Design review: a nanobody against a C1q domain-containing protein

The target is a C1q domain-containing protein from Amniota, possibly one domain of a longer chain. Its site is a largely hydrophobic set of strands and adjoining loops.

Target sequence: MTTSLYEANTLYLVIFSGVYFFTFNMMKHEDVEEVYVYLMHNGNTVFSLYSYESKGKADTSGNSAVLKLAKGDEVWLRMGNGALHGDHQRFSTFAGFLLFETK

Starting nanobody (VHH): QVQLVESGGGMVQPGGSLRLSCAASGFTFSSYWMSWVRRAPGKGPEWVSYISSSGDEADYADSVKGRFTISRDNAKNTLYLQMNSLKPEDTALYYCARVRESYLFLIIIIWGQGTQVTVSS

The predicted pose of the binder on its target:
Amino acid sequence: MTTSLYEANTLYLVIFSGVYFFTFNMMKHEDVEEVYVYLMHNGNTVFSLYSYESKGKADTSGNSAVLKLAKGDEVWLRMGNGALHGDHQRFSTFAGFLLFETK
Amino acid sequence: QVQLVESGGGMVQPGGSLRLSCAASGFTFSSYWMSWVRRAPGKGPEWVSYISSSGDEADYADSVKGRFTISRDNAKNTLYLQMNSLKPEDTALYYCARVRESYLFLIIIIWGQGTQVTVSS
């Protein structure tokens, strides 16, 4: 199983073609009112994630996707506007795993 | 603390060459696979190349295969990318990255500020 932690500037290079499950959970930082994050497959947006809450309050949200990926594909998170709570405390997590291999 | 500092970028004409360097510190460089990743203007990250910890295995994205050569000097804690036959589409900010292997992915962590390569007439 691949890492469950969000790390800035992380790129996942796919080494086995297959059908994968990805899940991302985020905590909006209390210093901002909103945050946007996008799960990317190569240059394409798979899903968008948005969270809003008054400054001084945090908020959590998440999303998941099933993706058919080829060897050499890249999966990564693109930050839009806003900020997330630090990954050192595991408030924001990103995980993926293979459901089954394809050719 | 882990630090990766890229250098050697610049402006060149199509067909030119550049050699990028990455000075590594704060970790045991010889124990880690390393990678180059680039970001073209308005684009997301694109994997360029990786090299094994000993330097005996390397691979390249199809777009650069035959033109770029990754290498490392473990005695100097330095990663290199020799870029030949440069094209305008190679214009990007180039990052040195430490690789964390896992069962399903090569996880490429981008740590430096990058060095700009610009290929134009």
């Amino acid at each position: 199983m691949t890492t469950s932690l969000y790390e800035a500037n992380t790129l996942y290079l796919v080494i086995f073609s297959g059908v994968y499950f990805f899940t991302f959970n985020m905590m909006k930082h209390e210093d901002v009112e909103e945050v946007y994050v996008y799960l990317m497959h190569n240059g394409n947006t798979v899903f968008s994630l948005y969270s809003y809450e008054s400054k001084g309050k945090a908020d959590t949200s998440g999303n998941s996707a099933v993706l058919k990926l080829a060897k050499g594909d890249e999966v990564w998170l693109r930050m839009g506007n806003g900020a997330l709570h630090g990954d050192h405390q595991r408030f924001s997590t990103f995980a993926g795993f293979l459901l089954f291999e394809t050719k | 603390q882990v630090q990766l500092v890229e250098s050697g970028g610049g402006m060149v004409q199509p067909g030119g060459s550049l050699r990028l360097s990455c000075a590594a510190s704060g970790f045991t460089f010889s124990s880690y696979w390393m990678s180059w990743v680039r970001r073209a203007p308005g684009k997301g990250p694109e994997w360029v190349s990786y090299i094994s910890s000993s330097g005996d295995e390397a691979d390249y994205a199809d777009s650069v295969k035959g033109r770029f050569t990754i290498s490392r000097d473990n005695a100097k804690n330095t990663l290199y990318l020799q870029m030949n036959s440069l094209k305008p589409e190679d214009t990007a900010l180039y990052y040195c990255a430490r690789v964390r292997e896992s069962y399903l992915f090569l996880i490429i962590i981008i740590w430096g500020q990058g060095t700009q390569v610009t290929v134009s007439s």

Numbering runs sequentially along each chain, not by an antibody scheme. All structures and changes in binding are predicted rather than measured.

In the starting design, the first running best, CDR3 lies along a target strand. Binder Leu104, Leu106, Ile108 and Ile110 form backbone hydrogen bonds with target Ile15, Leu13, Leu11 and Asn9, respectively. Binder Phe105 occupies a hydrophobic pocket lined by target Tyr12, Val14, Tyr20, Phe22 and Gly96.

1. F105L has no appreciable effect on predicted binding. Leucine touches the same target pocket residues as phenylalanine, which suggests that this CDR3 position does not need an aromatic ring. The starting design stays.

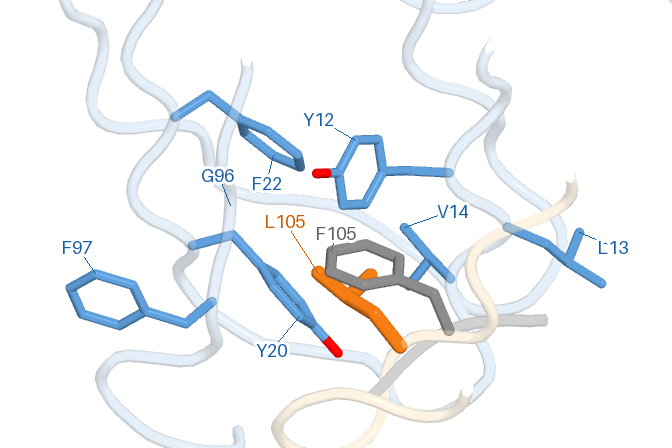
F105L among target Tyr12, Val14, Tyr20 and Phe22, with the old side chain gray, the new one orange and target residues blue. Dashes in these pictures mark polar contacts in a single prediction; a bond that most other predictions lack is treated as absent in the text.

2. With L104G/F105P, predicted binding persists essentially unchanged relative to the running best. The binder shifts: Gly104 only grazes the target, while Pro105 takes over the backbone bond to target Ile15 and adds others to Phe16 and Tyr20. Binder Leu106 leaves target Leu13 for Tyr12, Val14 and Tyr20. Gains and losses may cancel, and neither mutation is kept.

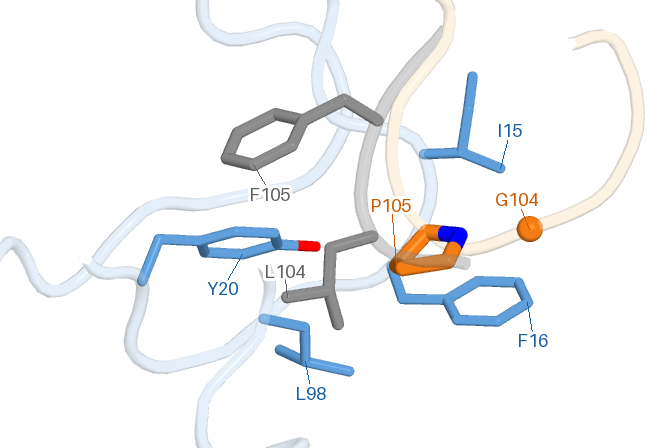
L104G/F105P near target Ile15, Phe16, Tyr20 and Leu98, with the old binder laid onto the new pose.

3. R100G/L106I seems to hurt predicted binding. Binder Arg100 has no lasting target contact to lose, whereas Leu106 sits against target Leu13 and Ile15. The variant cannot be placed reliably on the target, so contacts do not show which mutation is responsible. Both are dropped.

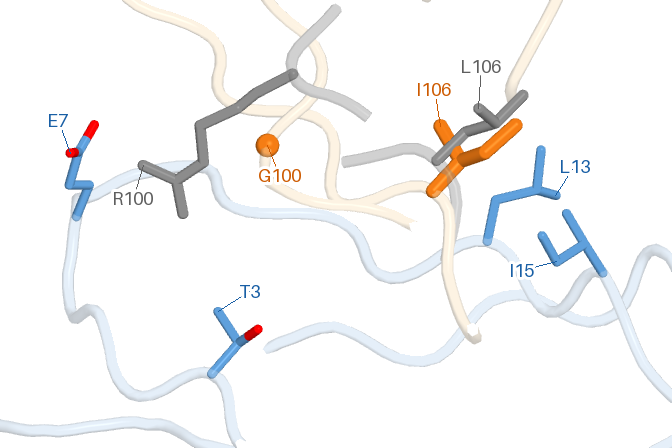
R100G/L106I with target Thr3, Glu7, Leu13 and Ile15.

4. For the binder in complex with the target, S102A/I108L is predicted to be affinity-neutral. Binder residue 102 loses only a glancing contact with target Ile15. Binder Leu108 keeps both the backbone bond and the packing with target Leu11, so either aliphatic shape appears to serve. The running best stands.

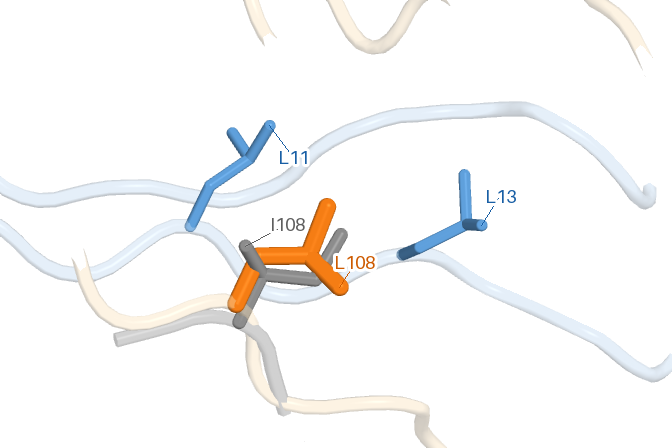
I108L beside target Leu11 and Leu13.

5. I107V moves predicted binding in no clear direction. Valine is one carbon smaller but still rests on target Tyr12, and binder Trp47 gains contact with target Glu74. The extra carbon seems dispensable in this design, but the mutation is not adopted.

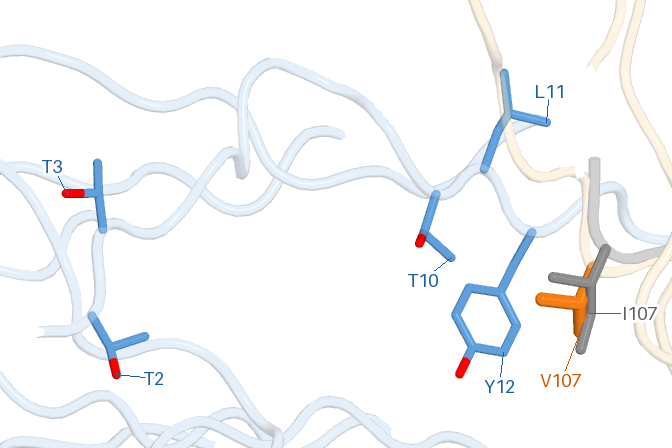
I107V near target Thr10, Leu11 and Tyr12.

6. F105I brings no real change from the running best in modelled binding. Isoleucine retains the pocket contacts apart from target Gly96, while binder Leu104 picks up target Phe16. The pocket appears to tolerate a beta-branched side chain, though binder Phe105 stays.

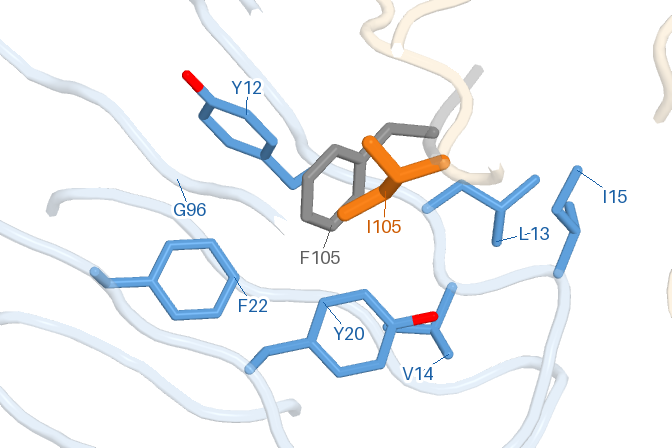
F105I among target Tyr12, Val14, Tyr20 and Phe22.

7. I107Y weakens predicted binding and is discarded. The original isoleucine lies against target Tyr12, but with the larger, more polar tyrosine no dependable model of the complex emerges. There are therefore no new contacts to explain the loss.

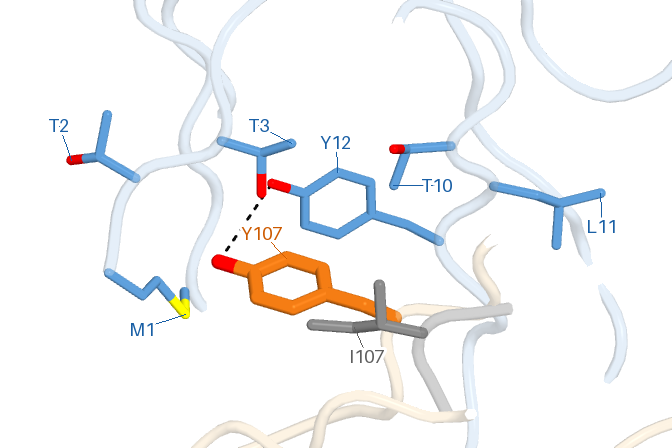
I107Y with target Thr2, Thr3, Thr10 and Tyr12.

8. With R100K/F105L, computed binding holds about level with the running best, which stays. Binder residue 100 remains positively charged and without a stable partner on the target. Binder Leu105 touches target Tyr12, Val14 and Tyr20 but not Phe22 or Gly96, a loss perhaps offset by binder Leu104 reaching target Phe16.

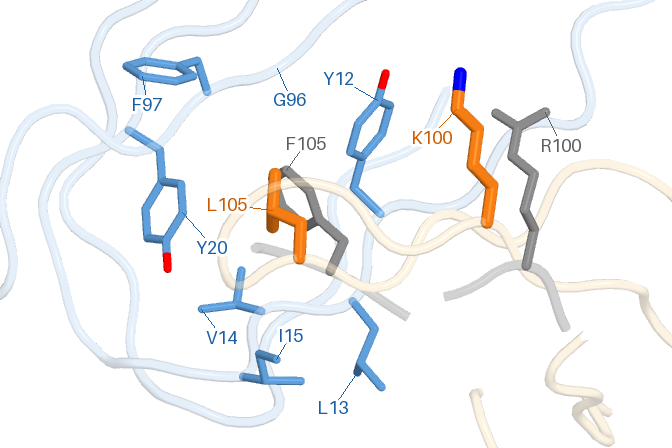
R100K/F105L with target Tyr12, Val14 and Tyr20.

9. F105L/I109L seems binding-neutral in the prediction. Binder Leu105 again covers only part of the pocket, while Leu109 settles against target Thr10, which isoleucine only brushes. Target Asn9 trades its hydrogen bond with binder Ile110 for one with Trp111. Neither mutation is carried forward.

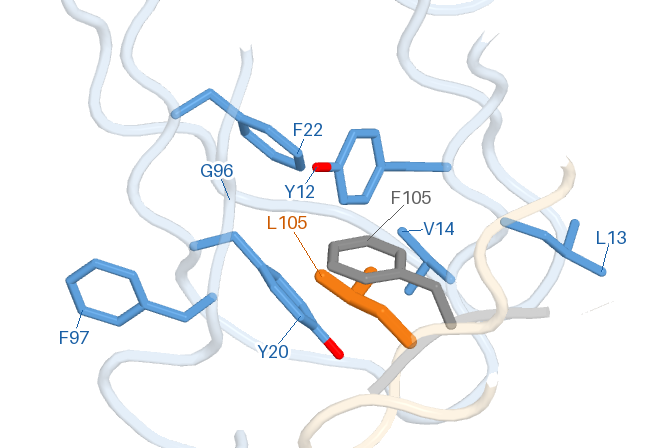
F105L beside target Tyr12, Val14, Tyr20 and Phe22.

10. F105V/L106Y is predicted to reduce affinity and is set aside. It shrinks the binder's pocket residue and puts a bulky ring where leucine meets target Leu13 and Ile15. Either could disturb the paired strands, but the variant's placement is too uncertain to tell.

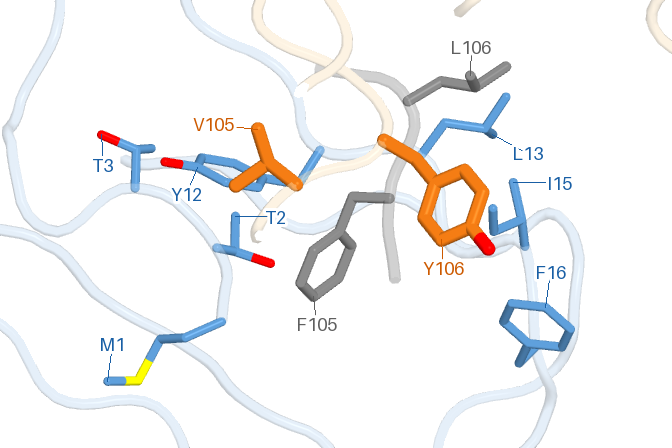
F105V/L106Y laid onto the earlier design's pose, near target Tyr12, Leu13, Ile15 and Phe16.

11. L104D/F105W sends predicted binding neither up nor down. Binder Asp104 gives up the backbone bond to target Ile15 and the contact with Phe97, but hydrogen-bonds to the backbone of Leu98. Binder Trp105 fits the pocket, touching target Phe97 instead of Val14. These exchanges may balance, and the running best stands.

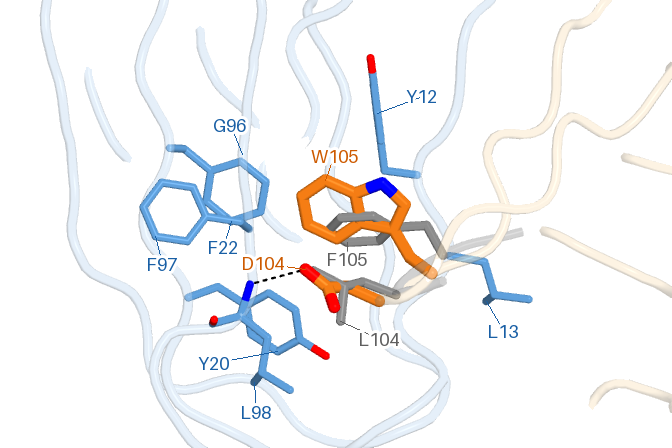
L104D/F105W among target Tyr12, Tyr20, Phe97 and Leu98.

12. I107Y/I110S amounts to no predicted change from the running best and is not kept. Binder Ser110 lets go of target Asn9, while Tyr107 lies against target Asn9 and Tyr12. Binder Leu104 adds a backbone bond to target Phe16. Tyrosine can thus be accommodated at 107, so its cost in variant 7 seems to depend on context.

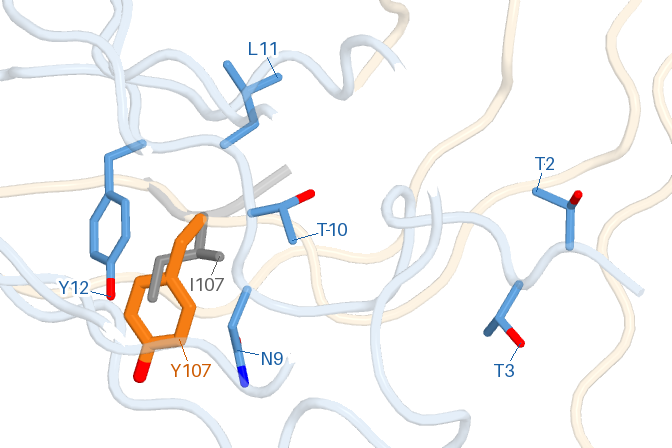
I107Y beside target Asn9, Thr10 and Tyr12.

13. L104G/I109G greatly improves predicted binding and becomes the running best. Binder Gly104 loses leucine's packing with target Phe97 and Leu98, but its backbone keeps the bond to Ile15 and adds bonds to Phe16 and Tyr20. Glycine's flexibility may let the chain follow this target loop more closely. Binder Phe105 exchanges target Val14 and Phe22 for Phe97. Binder residue 109 still only skims target Asn9 and Thr10, and its neighbor Ile110 loses the bond to Asn9. The new bonds point to position 104, but the two mutations' effects cannot be separated.

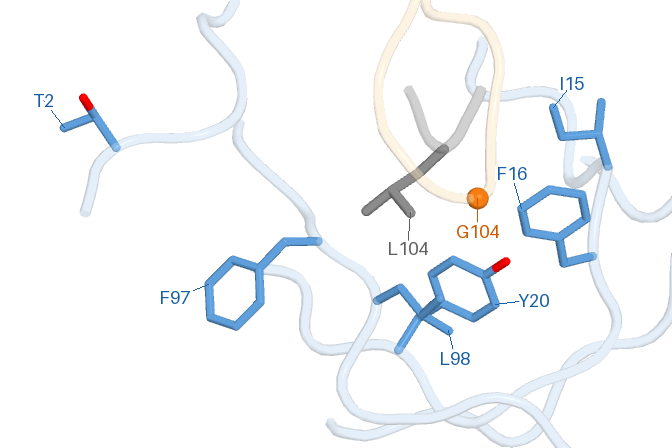
L104G beside target Ile15, Phe16, Tyr20, Phe97 and Leu98.

14. With S102G/I107V, predicted binding deteriorates relative to the new running best. Binder residue 102 has no persistent contact before or after, Val107 still meets target Tyr12, and binder Tyr103 even gains a backbone bond to target Leu98. The contacts do not explain the decline, and both mutations are dropped.

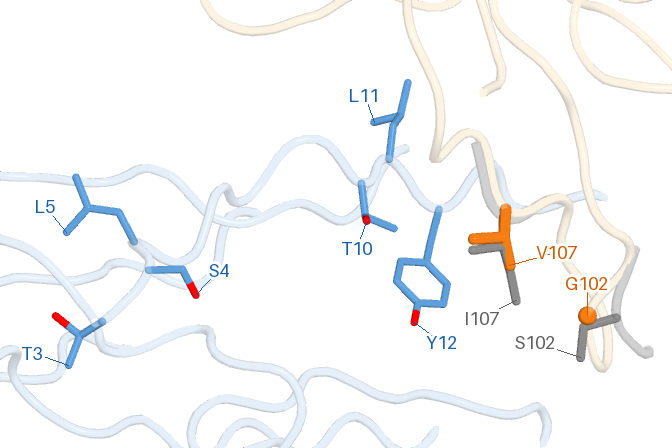
S102G/I107V with target Thr3, Thr10, Leu11 and Tyr12.

15. L106I seems to hurt modelled binding and is rejected. Isoleucine preserves the backbone bond to target Leu13 and the contact with Ile15, but no longer packs against Leu13. Branching closer to the backbone probably keeps it from spanning both target side chains as leucine does.

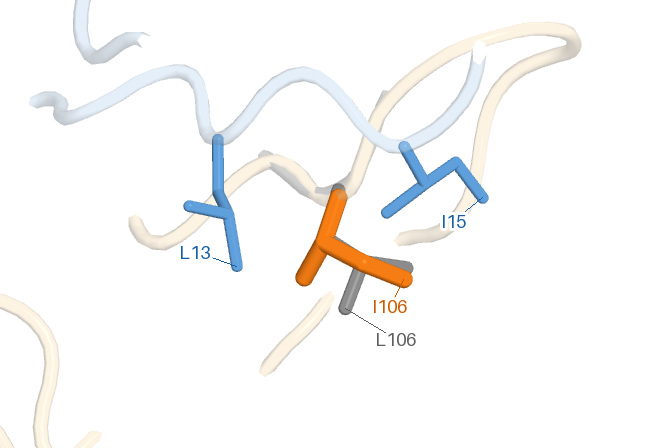
L106I beside target Leu13 and Ile15.

16. G104Y is an affinity-reducing change in the modelled complex. Tyrosine lies against target Tyr20, Phe97 and Leu98, but the backbone bonds to Phe16 and Tyr20 disappear. Close backbone approach appears to be worth more here than added side-chain packing, and binder Gly104 stays.

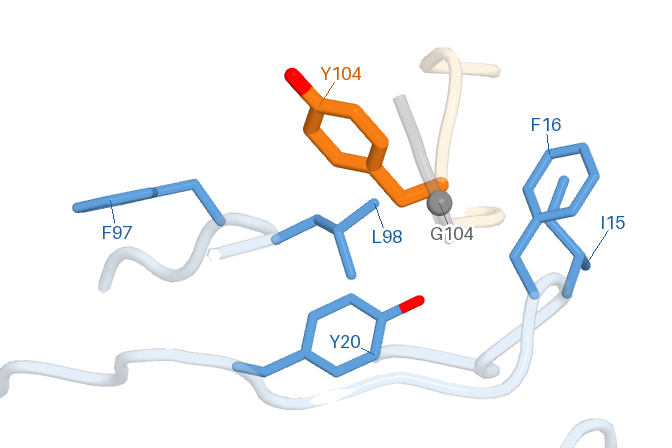
G104Y among target Ile15, Phe16, Tyr20, Phe97 and Leu98.

17. Y50L/F105W moves predicted binding downward. In CDR2, binder Tyr50 rests on target Leu13, a contact that leucine fails to hold. Binder Trp105 gains target Val14 and Phe22 but loses Phe97. Since variant 11 tolerates tryptophan, the CDR2 loss is a plausible cause, though not an isolated one. Neither mutation is kept.

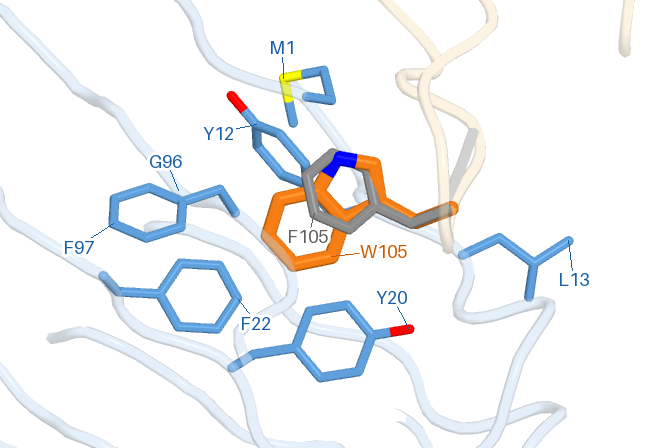
F105W among target Tyr12, Tyr20, Phe22 and Phe97.

18. F105L is a predicted improvement on the running best and is adopted. Leucine keeps target Tyr12, Tyr20 and Phe97, gives up Gly96 and recovers Val14 and Phe22, although binder Gly104 loses its bond to target Phe16. The same mutation is neutral in variant 1, so the glycine-containing CDR3 may present this side chain in a way that better suits leucine.

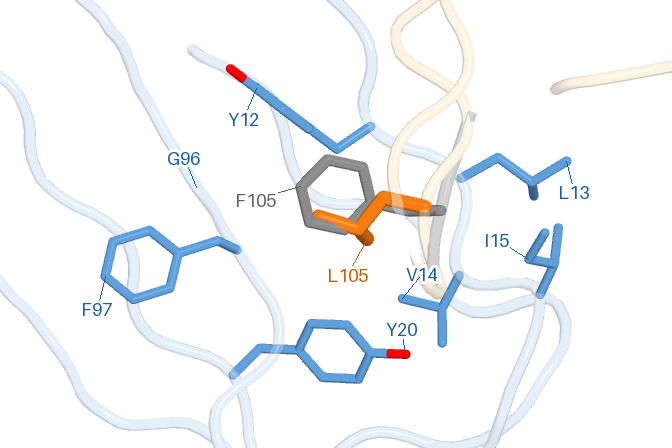
F105L among target Tyr12, Val14, Tyr20 and Phe97.

The best design overall is L104G/F105L/I109G, with a confidently modelled interface and far better predicted binding than the start.

Final sequence: QVQLVESGGGMVQPGGSLRLSCAASGFTFSSYWMSWVRRAPGKGPEWVSYISSSGDEADYADSVKGRFTISRDNAKNTLYLQMNSLKPEDTALYYCARVRESYGLLIIGIWGQGTQVTVSS

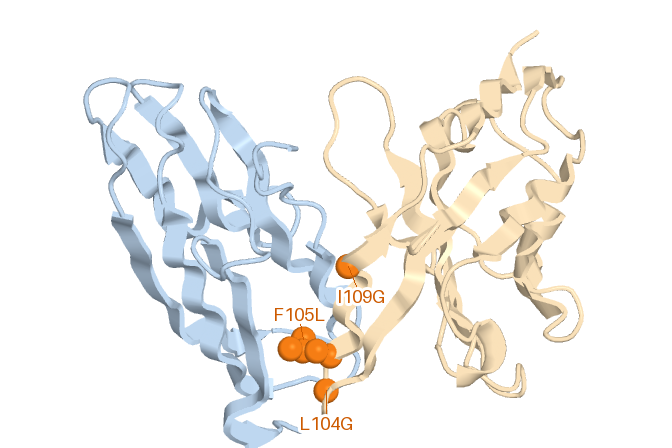
The final complex, target pale blue and binder pale orange, with the L104G/F105L/I109G positions as orange spheres.

The predictions favor a CDR3 that pairs with the target as an added strand, with binder residues 104, 106 and 108 bonded to the backbone of target Ile15, Leu13 and Leu11. They favor glycine at 104, whose gain appears alongside Gly109 but not alongside Pro105. Position 105 suits a hydrophobic side chain, preferably leucine once those glycines are present. Leucine is preferred at 106, and aliphatic residues serve at 107 and 108.

Around this strand, binder Val37 and Pro45 cover target Leu11, and binder Trp47 and Tyr50 cover target Leu13. Binder Tyr103 meets target Phe16 and Leu98, binder Trp111 holds target Asn9, and binder Asp59 forms a salt bridge with target Lys71. Of these supporting positions, only 50 is varied here.

The predictions argue against tyrosine in place of binder Gly104, isoleucine at 106 and tyrosine alone at 107. The paired mutations that remove Tyr50, put tyrosine at 106 or combine Gly102 with Val107 are also disfavored, though no single residue can be blamed.